The target is a DUF4326 domain-containing protein from Rhodobacterales: MTPRRIHWTRFEGKLPAGAKSIARPSRWGNPFRIGDPHPDHGHPMTRDDVVDLFADWIGRPEQQALRSLARPALAGHDLACSCPDGARCHGDGWLALLAAPDDGA

The starting binder is a nanobody, numbered sequentially along its chain: QVQLQESGGGLVQAGGSLRLSCAASGGNFIFYTVGWFRQAPGKEREFVAASRMSDGSTYYADSVRGRFTISRDNAKNTVYLEMNSLKPEDTAVYYCAAIYVSYRDVYSPSGYKFWGQGTQVTVSS

Every structure and every shift in binding here is computed, not measured.

Does the binder edit Y32F predict a stronger binder, a weaker binder, or no change? A weaker binder. Y32, in the CDR1 loop, hydrogen-bonds to the target's D56. Phenylalanine keeps the ring but lacks the hydroxyl, and the candidate cannot be placed reliably on the target. The starting design seems to depend on that polar link.

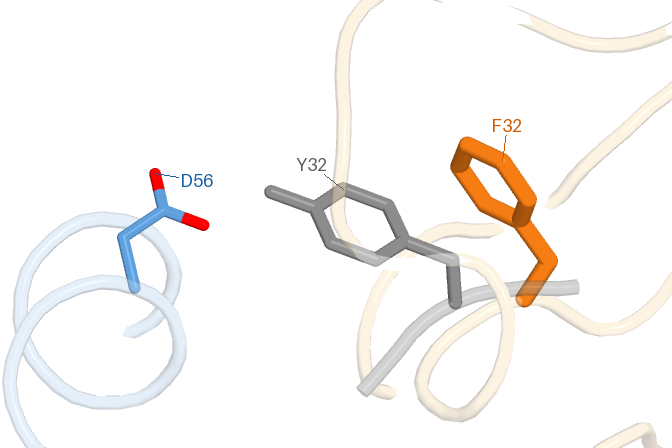
Y32F beside the target's D56, with the old side chain in gray, the new one in orange and the target in blue. Throughout, dashed lines are the polar contacts of just the one model drawn; the description keeps to bonds found in a majority of the models.

Is predicted binding gained or reduced with N28F? Reduced. N28 in CDR1 rests against the target's G59. Phenylalanine keeps that contact and also reaches the target's R67, so the contacts alone do not explain the loss.

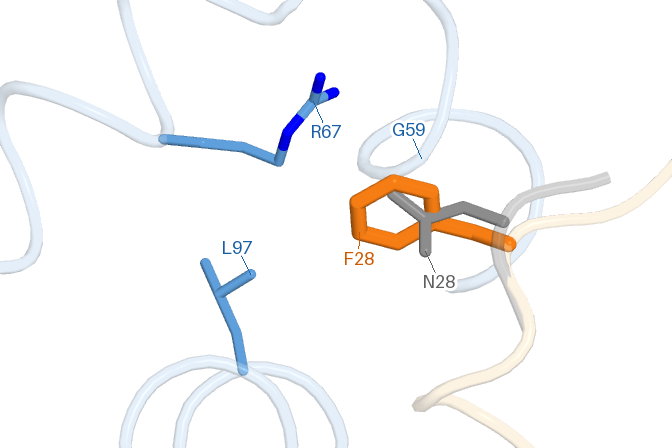
N28F with target residues G59, R67 and L97.

Does Y103I leave predicted binding unchanged? No, it goes down sharply. Y103 in CDR3 lies against the target's R88 and hydrogen-bonds to it. Isoleucine offers neither a flat face nor a polar group to the arginine, which may be why no convincing complex emerges.

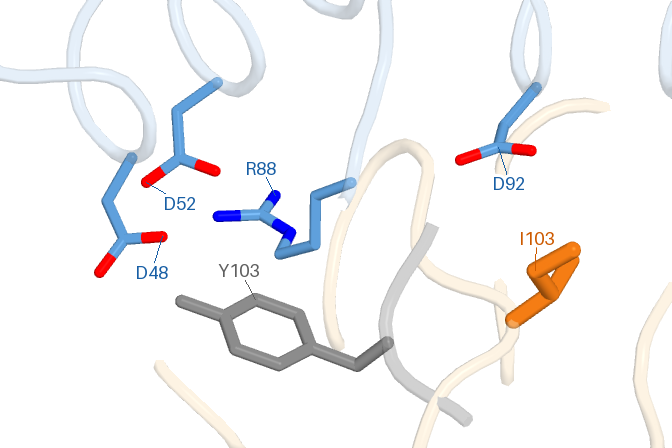
Y103I overlaid on the earlier pose, near target residues D48, D52, R88 and D92.

What happens to binding if we go with Y103R? It is predicted to get weaker. The arginine forms a salt bridge with the target's D52, and the binder's F31 picks up the target's R67. However, the hydrogen bond to the target's R88 disappears, and two positive side chains now lie together. In this setting, those costs appear to outweigh the gains.

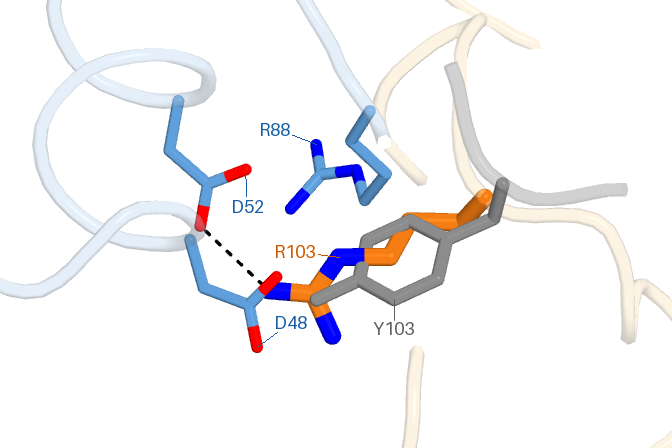
Y103R with target residues D48, D52 and R88.

Do S102D and K113R give better predicted affinity than the best design so far has? No, far poorer affinity. In CDR3, S102 hydrogen-bonds to the target's R88 and touches both it and D92, while the binder's K113 only grazes the target's D52. The candidate has no dependable pose. Aspartate could be repelled by D92, but the effects of the two edits cannot be separated.

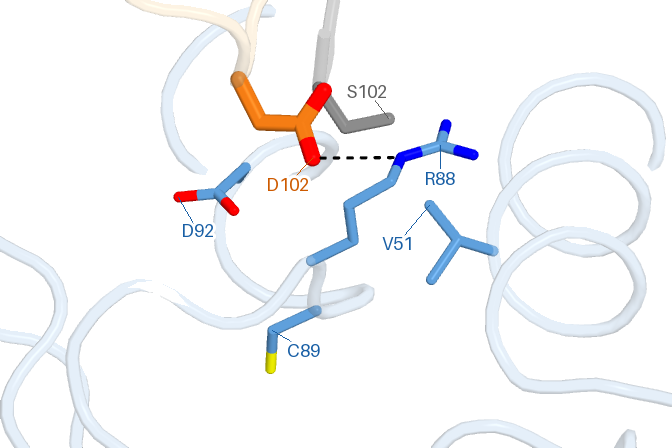
S102D among target residues V51, R88, C89 and D92.

Briefly, what do N28D and Y32I do to predicted binding? They impair it severely. These CDR1 edits put a negative charge where asparagine meets the target's G59 and remove the tyrosine that bonds to the target's D56. The binder's placement becomes uncertain. Losing that bond fits the Y32F result, though either edit could contribute.

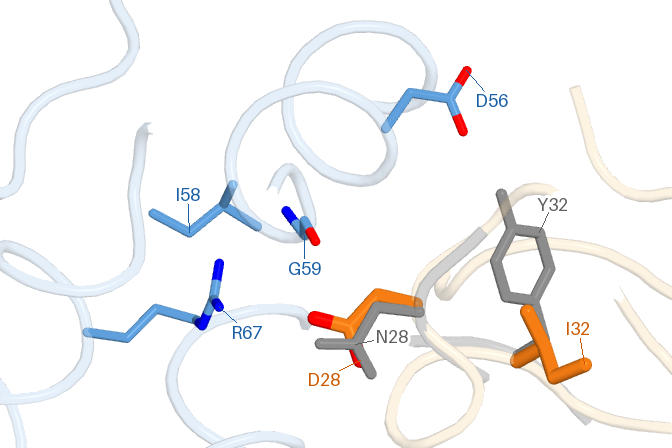
N28D and Y32I overlaid on the earlier pose, near target residues D56, I58, G59 and R67.

Where does D55Q with Y103E belong: stronger binder, weaker binder, or no change? A much weaker binder is predicted, with no reliable pose. The binder's D55, in CDR2, only brushes the target's A99, whereas its Y103 holds the target's R88. Glutamate might pair with R88, but it gives up the ring and brings negative charge near the target's D48 and D52. That makes Y103E a plausible, unproven cause.

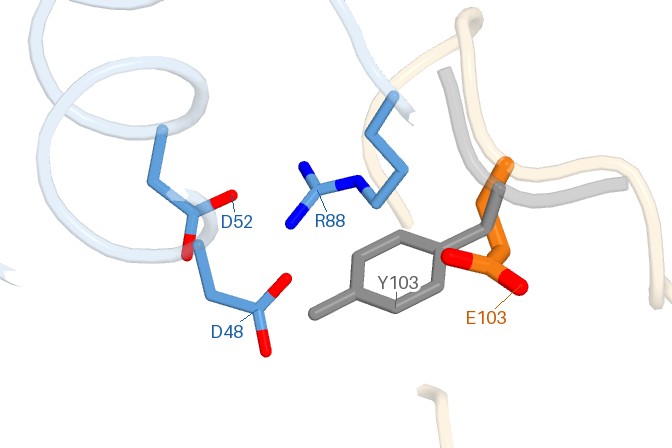
Y103E overlaid on the earlier pose, near target residues D48, D52 and R88.

Is modelled binding gained or reduced with D55L and Y103S? Greatly reduced. Leucine replaces a binder aspartate that hardly meets the target's A99, and serine is probably too short to reproduce tyrosine's hold on the target's R88. No trustworthy complex results. Position 103 is again the likelier cause, though it is not tested alone here.

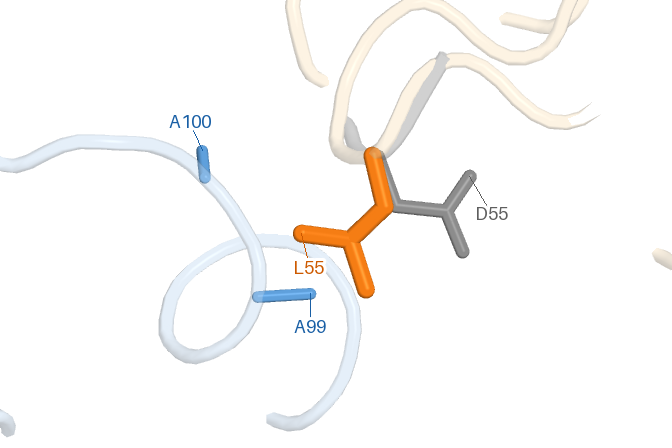
D55L overlaid on the earlier pose, beside target residues A99 and A100.

Do Y100A and F114H leave predicted binding unchanged? No, it goes up, and this candidate becomes the best design so far. In CDR3, Y100 lies across the target's D52, A55 and D56 and hydrogen-bonds to D56, while alanine only skims the surface. H114 supplies a new hydrogen bond to D56 where F114 has no lasting contact.

Elsewhere, the binder's F31 reaches the target's R67, and its Y32 gains contact with the target's A55 and a bond to the D56 backbone. Removing the bulky ring may let CDR1 settle closer while histidine takes over the polar role, but the credit belongs to the pair.

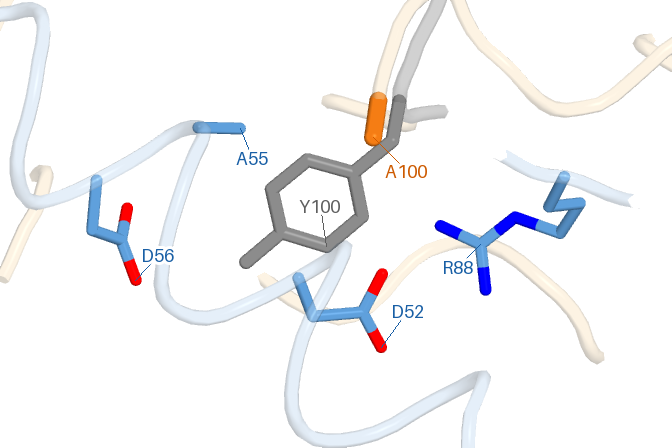
Y100A with target residues D52, A55, D56 and R88.

What happens to binding with G26Y and S102K? It is expected to get much weaker, and the pose is unresolved. G26 in CDR1 just brushes the target's R60, and tyrosine adds considerable bulk there. Lysine replaces the small serine that bonds to the target's R88 with a long, like-charged side chain. Either crowding or repulsion could be responsible.

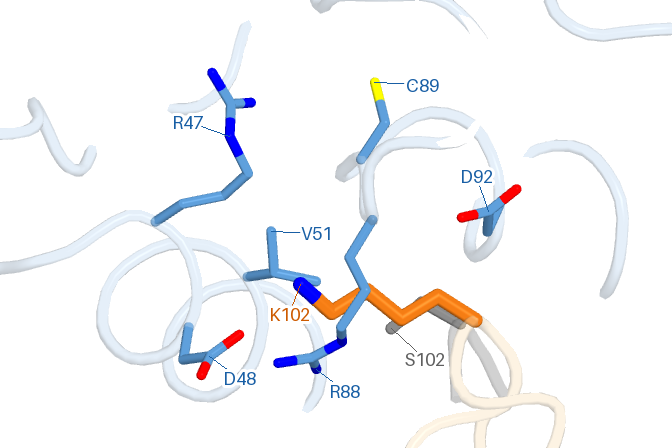
S102K overlaid on the earlier pose, among target residues including D48, V51, R88 and D92.

Do G27S and Y32V give better computed affinity than the best design so far has? No, poorer affinity. Valine loses tyrosine's contact with the target's A55 and its hydrogen bonds to D56, while serine loses glycine's faint touch on the target's G59. The binder shifts, with its N28 leaving G59 to bond with D56 and its F31 trading the target's R67 for A55 and A96. These replacements apparently do not make up the loss.

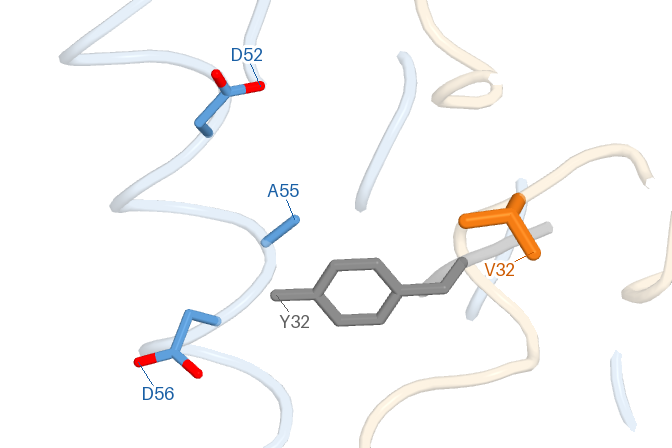
Y32V with target residues D52, A55 and D56.

In short, what does Y103R do to predicted binding now? It improves it, and the edit joins Y100A and F114H. Arginine gives up tyrosine's hydrogen bond and still lies against the target's positive R88, but it now forms salt bridges with both D48 and D52 on the target. The binder's A100 settles against D52 and its F31 gains the target's A55, although its Y32 and V101 lose some contacts.

The same edit is unfavorable in the starting design, where it pairs only with D52. Removing the tyrosine at binder position 100 may give arginine better access to this acidic patch.

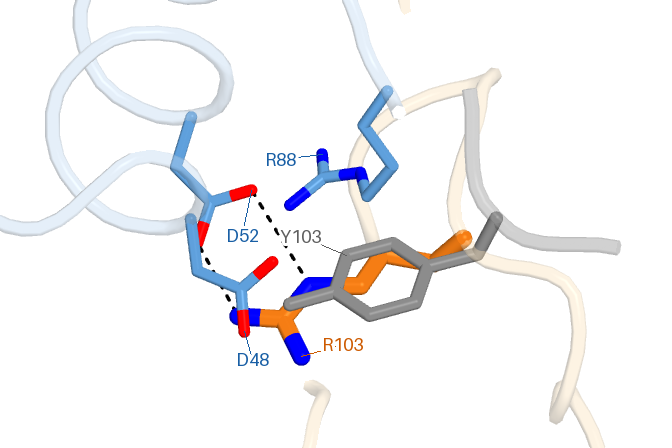
Y103R beside target residues D48, D52 and R88.

Which bin suits I30Y with R103K: stronger binder, weaker binder, or no change? The prediction is a far weaker binder, without a well-defined pose. I30 in CDR1 sits on the target's nonpolar L97 and A100, where tyrosine may be too large. Lysine keeps the charge of the binder's R103 but lacks its broad, forked tip, which may be needed to span the target's D48 and D52. Neither explanation is tested separately.

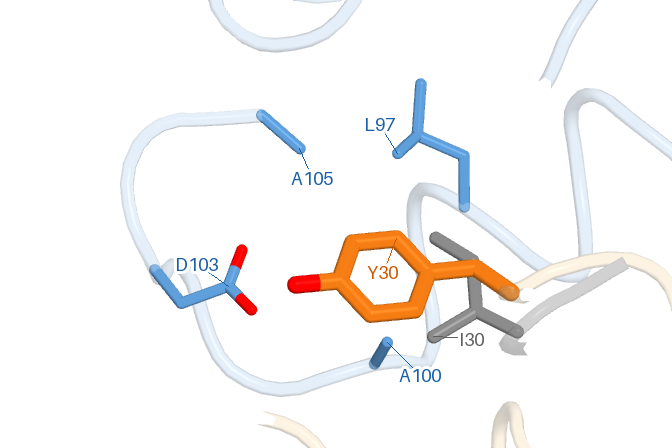
I30Y overlaid on the earlier pose, near target residues L97, A100, D103 and A105.

Is predicted binding gained or reduced with F31A? Reduced, by a wide margin. The ring of F31 in CDR1 touches the target's A55, I58, G59, R67, G93 and L97, a largely nonpolar patch on its helices. Alanine's methyl group cannot cover that surface, and the candidate finds no clear placement. This single edit suggests that F31 is an anchor.

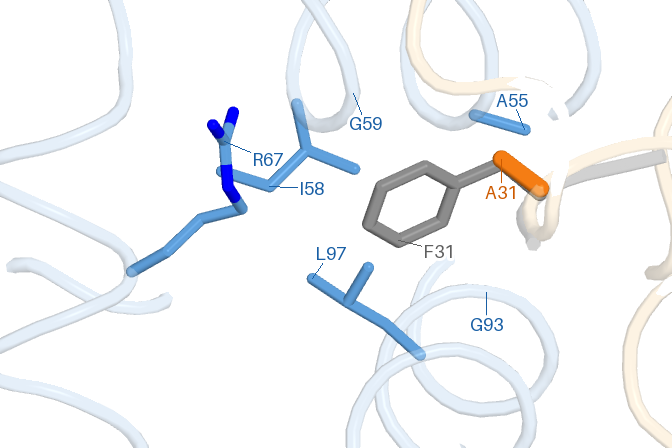
F31A among target residues A55, I58, G59, R67, G93 and L97.

Does G27D leave computed binding unchanged? No, it falls steeply, leaving no reliable pose. G27 in CDR1 scarcely meets the target's G59, so its contacts explain little. The loop may need glycine's flexibility or small size, which would also fit the loss in the candidate carrying G27S.

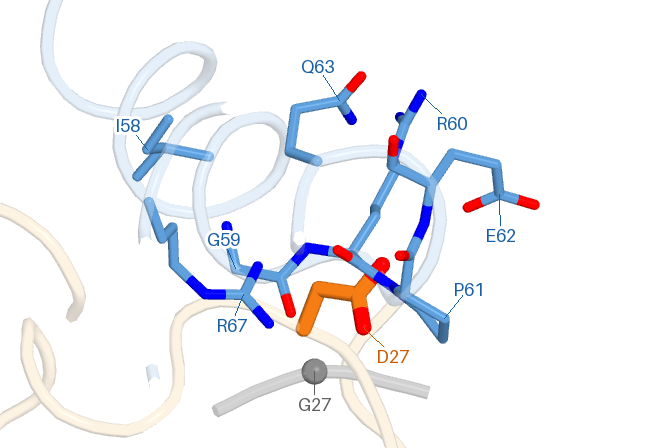
G27D overlaid on the earlier pose, near target residues including G59, R60, P61 and E62.

What happens if we go with F31Y and V101M? Predicted binding gets much weaker, and the complex is uncertain. Tyrosine adds a hydroxyl at the nonpolar patch around the target's I58 and L97, while methionine lengthens a CDR3 side chain already resting on the target's A96. Either could spoil a close fit.

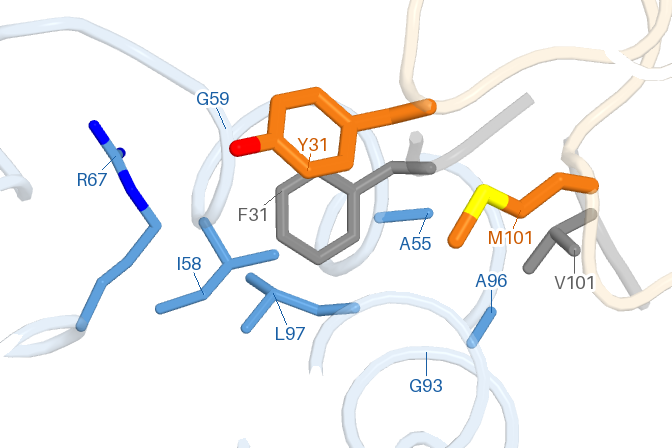
F31Y and V101M with target residues including I58, G93, A96 and L97.

Do Y32F and K113R give better predicted affinity than the best design so far has? Yes, better affinity, and both edits are carried forward. F32 gives up tyrosine's hydrogen bond to the target's D56 but lies against A55 and D56. Where lysine only grazes the target's D52, R113 presses against it and forms a salt bridge with D56.

Y32F alone hurts the starting design. Here the binder's H114 and R113 both engage D56, which plausibly makes the hydroxyl dispensable, although neither new edit is isolated in this background.

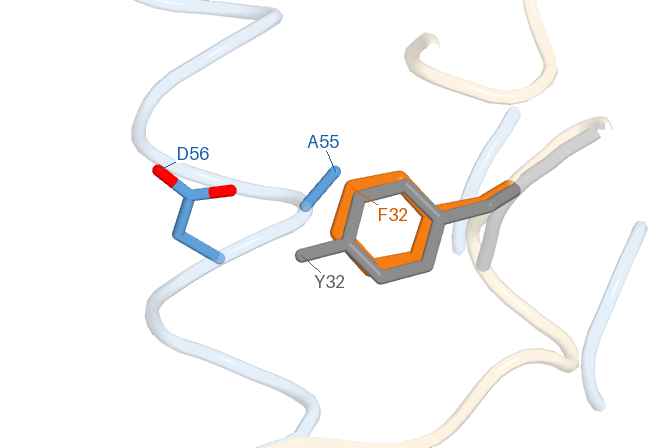
Y32F with target residues A55 and D56.

Briefly, how do F31L and F32M affect modelled binding? They impair it greatly. Leucine keeps the target's A55 and L97 and adds A96, but loses I58, G59, R67 and G93. Methionine makes no lasting contact. The binder shifts, gaining contacts with the target's R88 while its V101 leaves A96. Hydrophobic character alone seems insufficient, so ring shape probably matters at one or both positions.

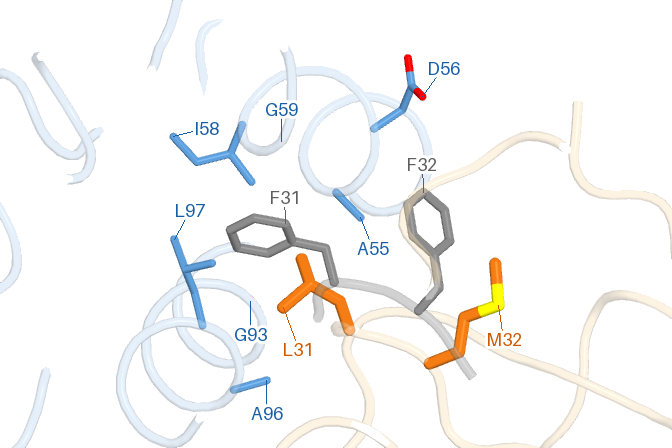
F31L and F32M with target residues including A55, D56, I58, A96 and L97.

How would you sort I30V with S102D: stronger binder, weaker binder, or no change? Essentially no change is predicted, and neither edit is kept. Valine holds the target's L97 but no longer reaches the target's A100. Aspartate turns serine's hydrogen bond with the target's R88 into a salt bridge, but sits close to the target's negative D92. The binder's A100 also leaves the target's D52, and its R104 loses a bond to the target's G86 backbone. Gains and losses may roughly cancel.

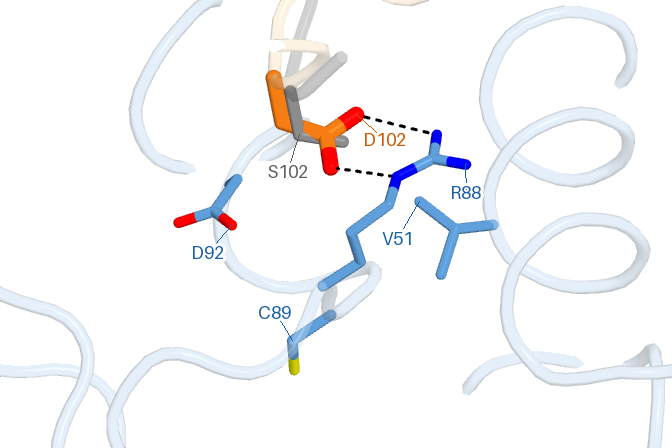
S102D with target residues V51, R88, C89 and D92.

The best design overall carries Y32F, Y100A, Y103R, K113R and F114H. It has a confidently modelled interface and is predicted to bind far better than the starting nanobody.

Its sequence is: QVQLQESGGGLVQAGGSLRLSCAASGGNFIFFTVGWFRQAPGKEREFVAASRMSDGSTYYADSVRGRFTISRDNAKNTVYLEMNSLKPEDTAVYYCAAIAVSRRDVYSPSGYRHWGQGTQVTVSS

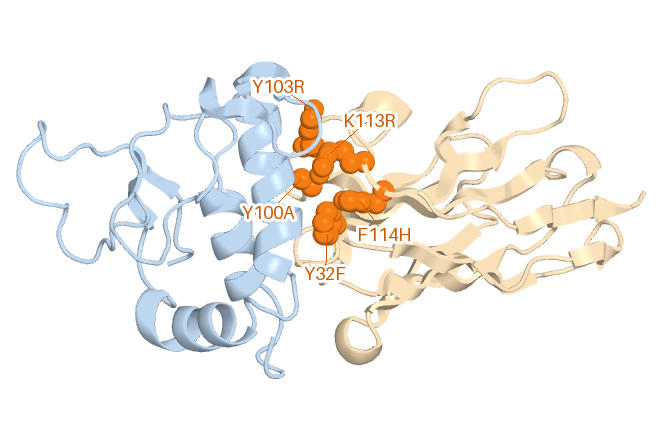
The whole final complex, with the target in pale blue, the binder in pale orange and the side chains that differ from the start as orange spheres.

The predictions favor a binder whose CDR1 covers the target's nonpolar helical patch. Phenylalanine at binder position 31 is central, lying over the target's I58, G59, G93 and L97. It is flanked by a branched hydrophobic residue at 30 and an aromatic ring at 32, with glycine preferred at 27 and asparagine at 28. The binder's S54 and V101 rest on the target's A96.

In CDR3, the predictions favor partners for the target's acidic residues. Arginine at 103 pairs with D48 and D52, in a design that also has alanine at 100 and histidine at 114. That histidine and arginine at 113 both engage D56. Serine at 102 suits the space between the target's R88 and D92, where aspartate shows no advantage, and the binder's R104 bonds to the target's G86 backbone.

The predictions argue against replacing the binder's F31, putting a non-aromatic residue at 32, or placing aspartate at 27 or isoleucine at 103. Candidates with lysine at 102, or with serine, glutamate or lysine at 103, also fare badly, though each carries a second edit. Y32F and Y103R appear in improved designs only alongside other CDR3 edits, so an edit that fails once can be worth revisiting after its surroundings change.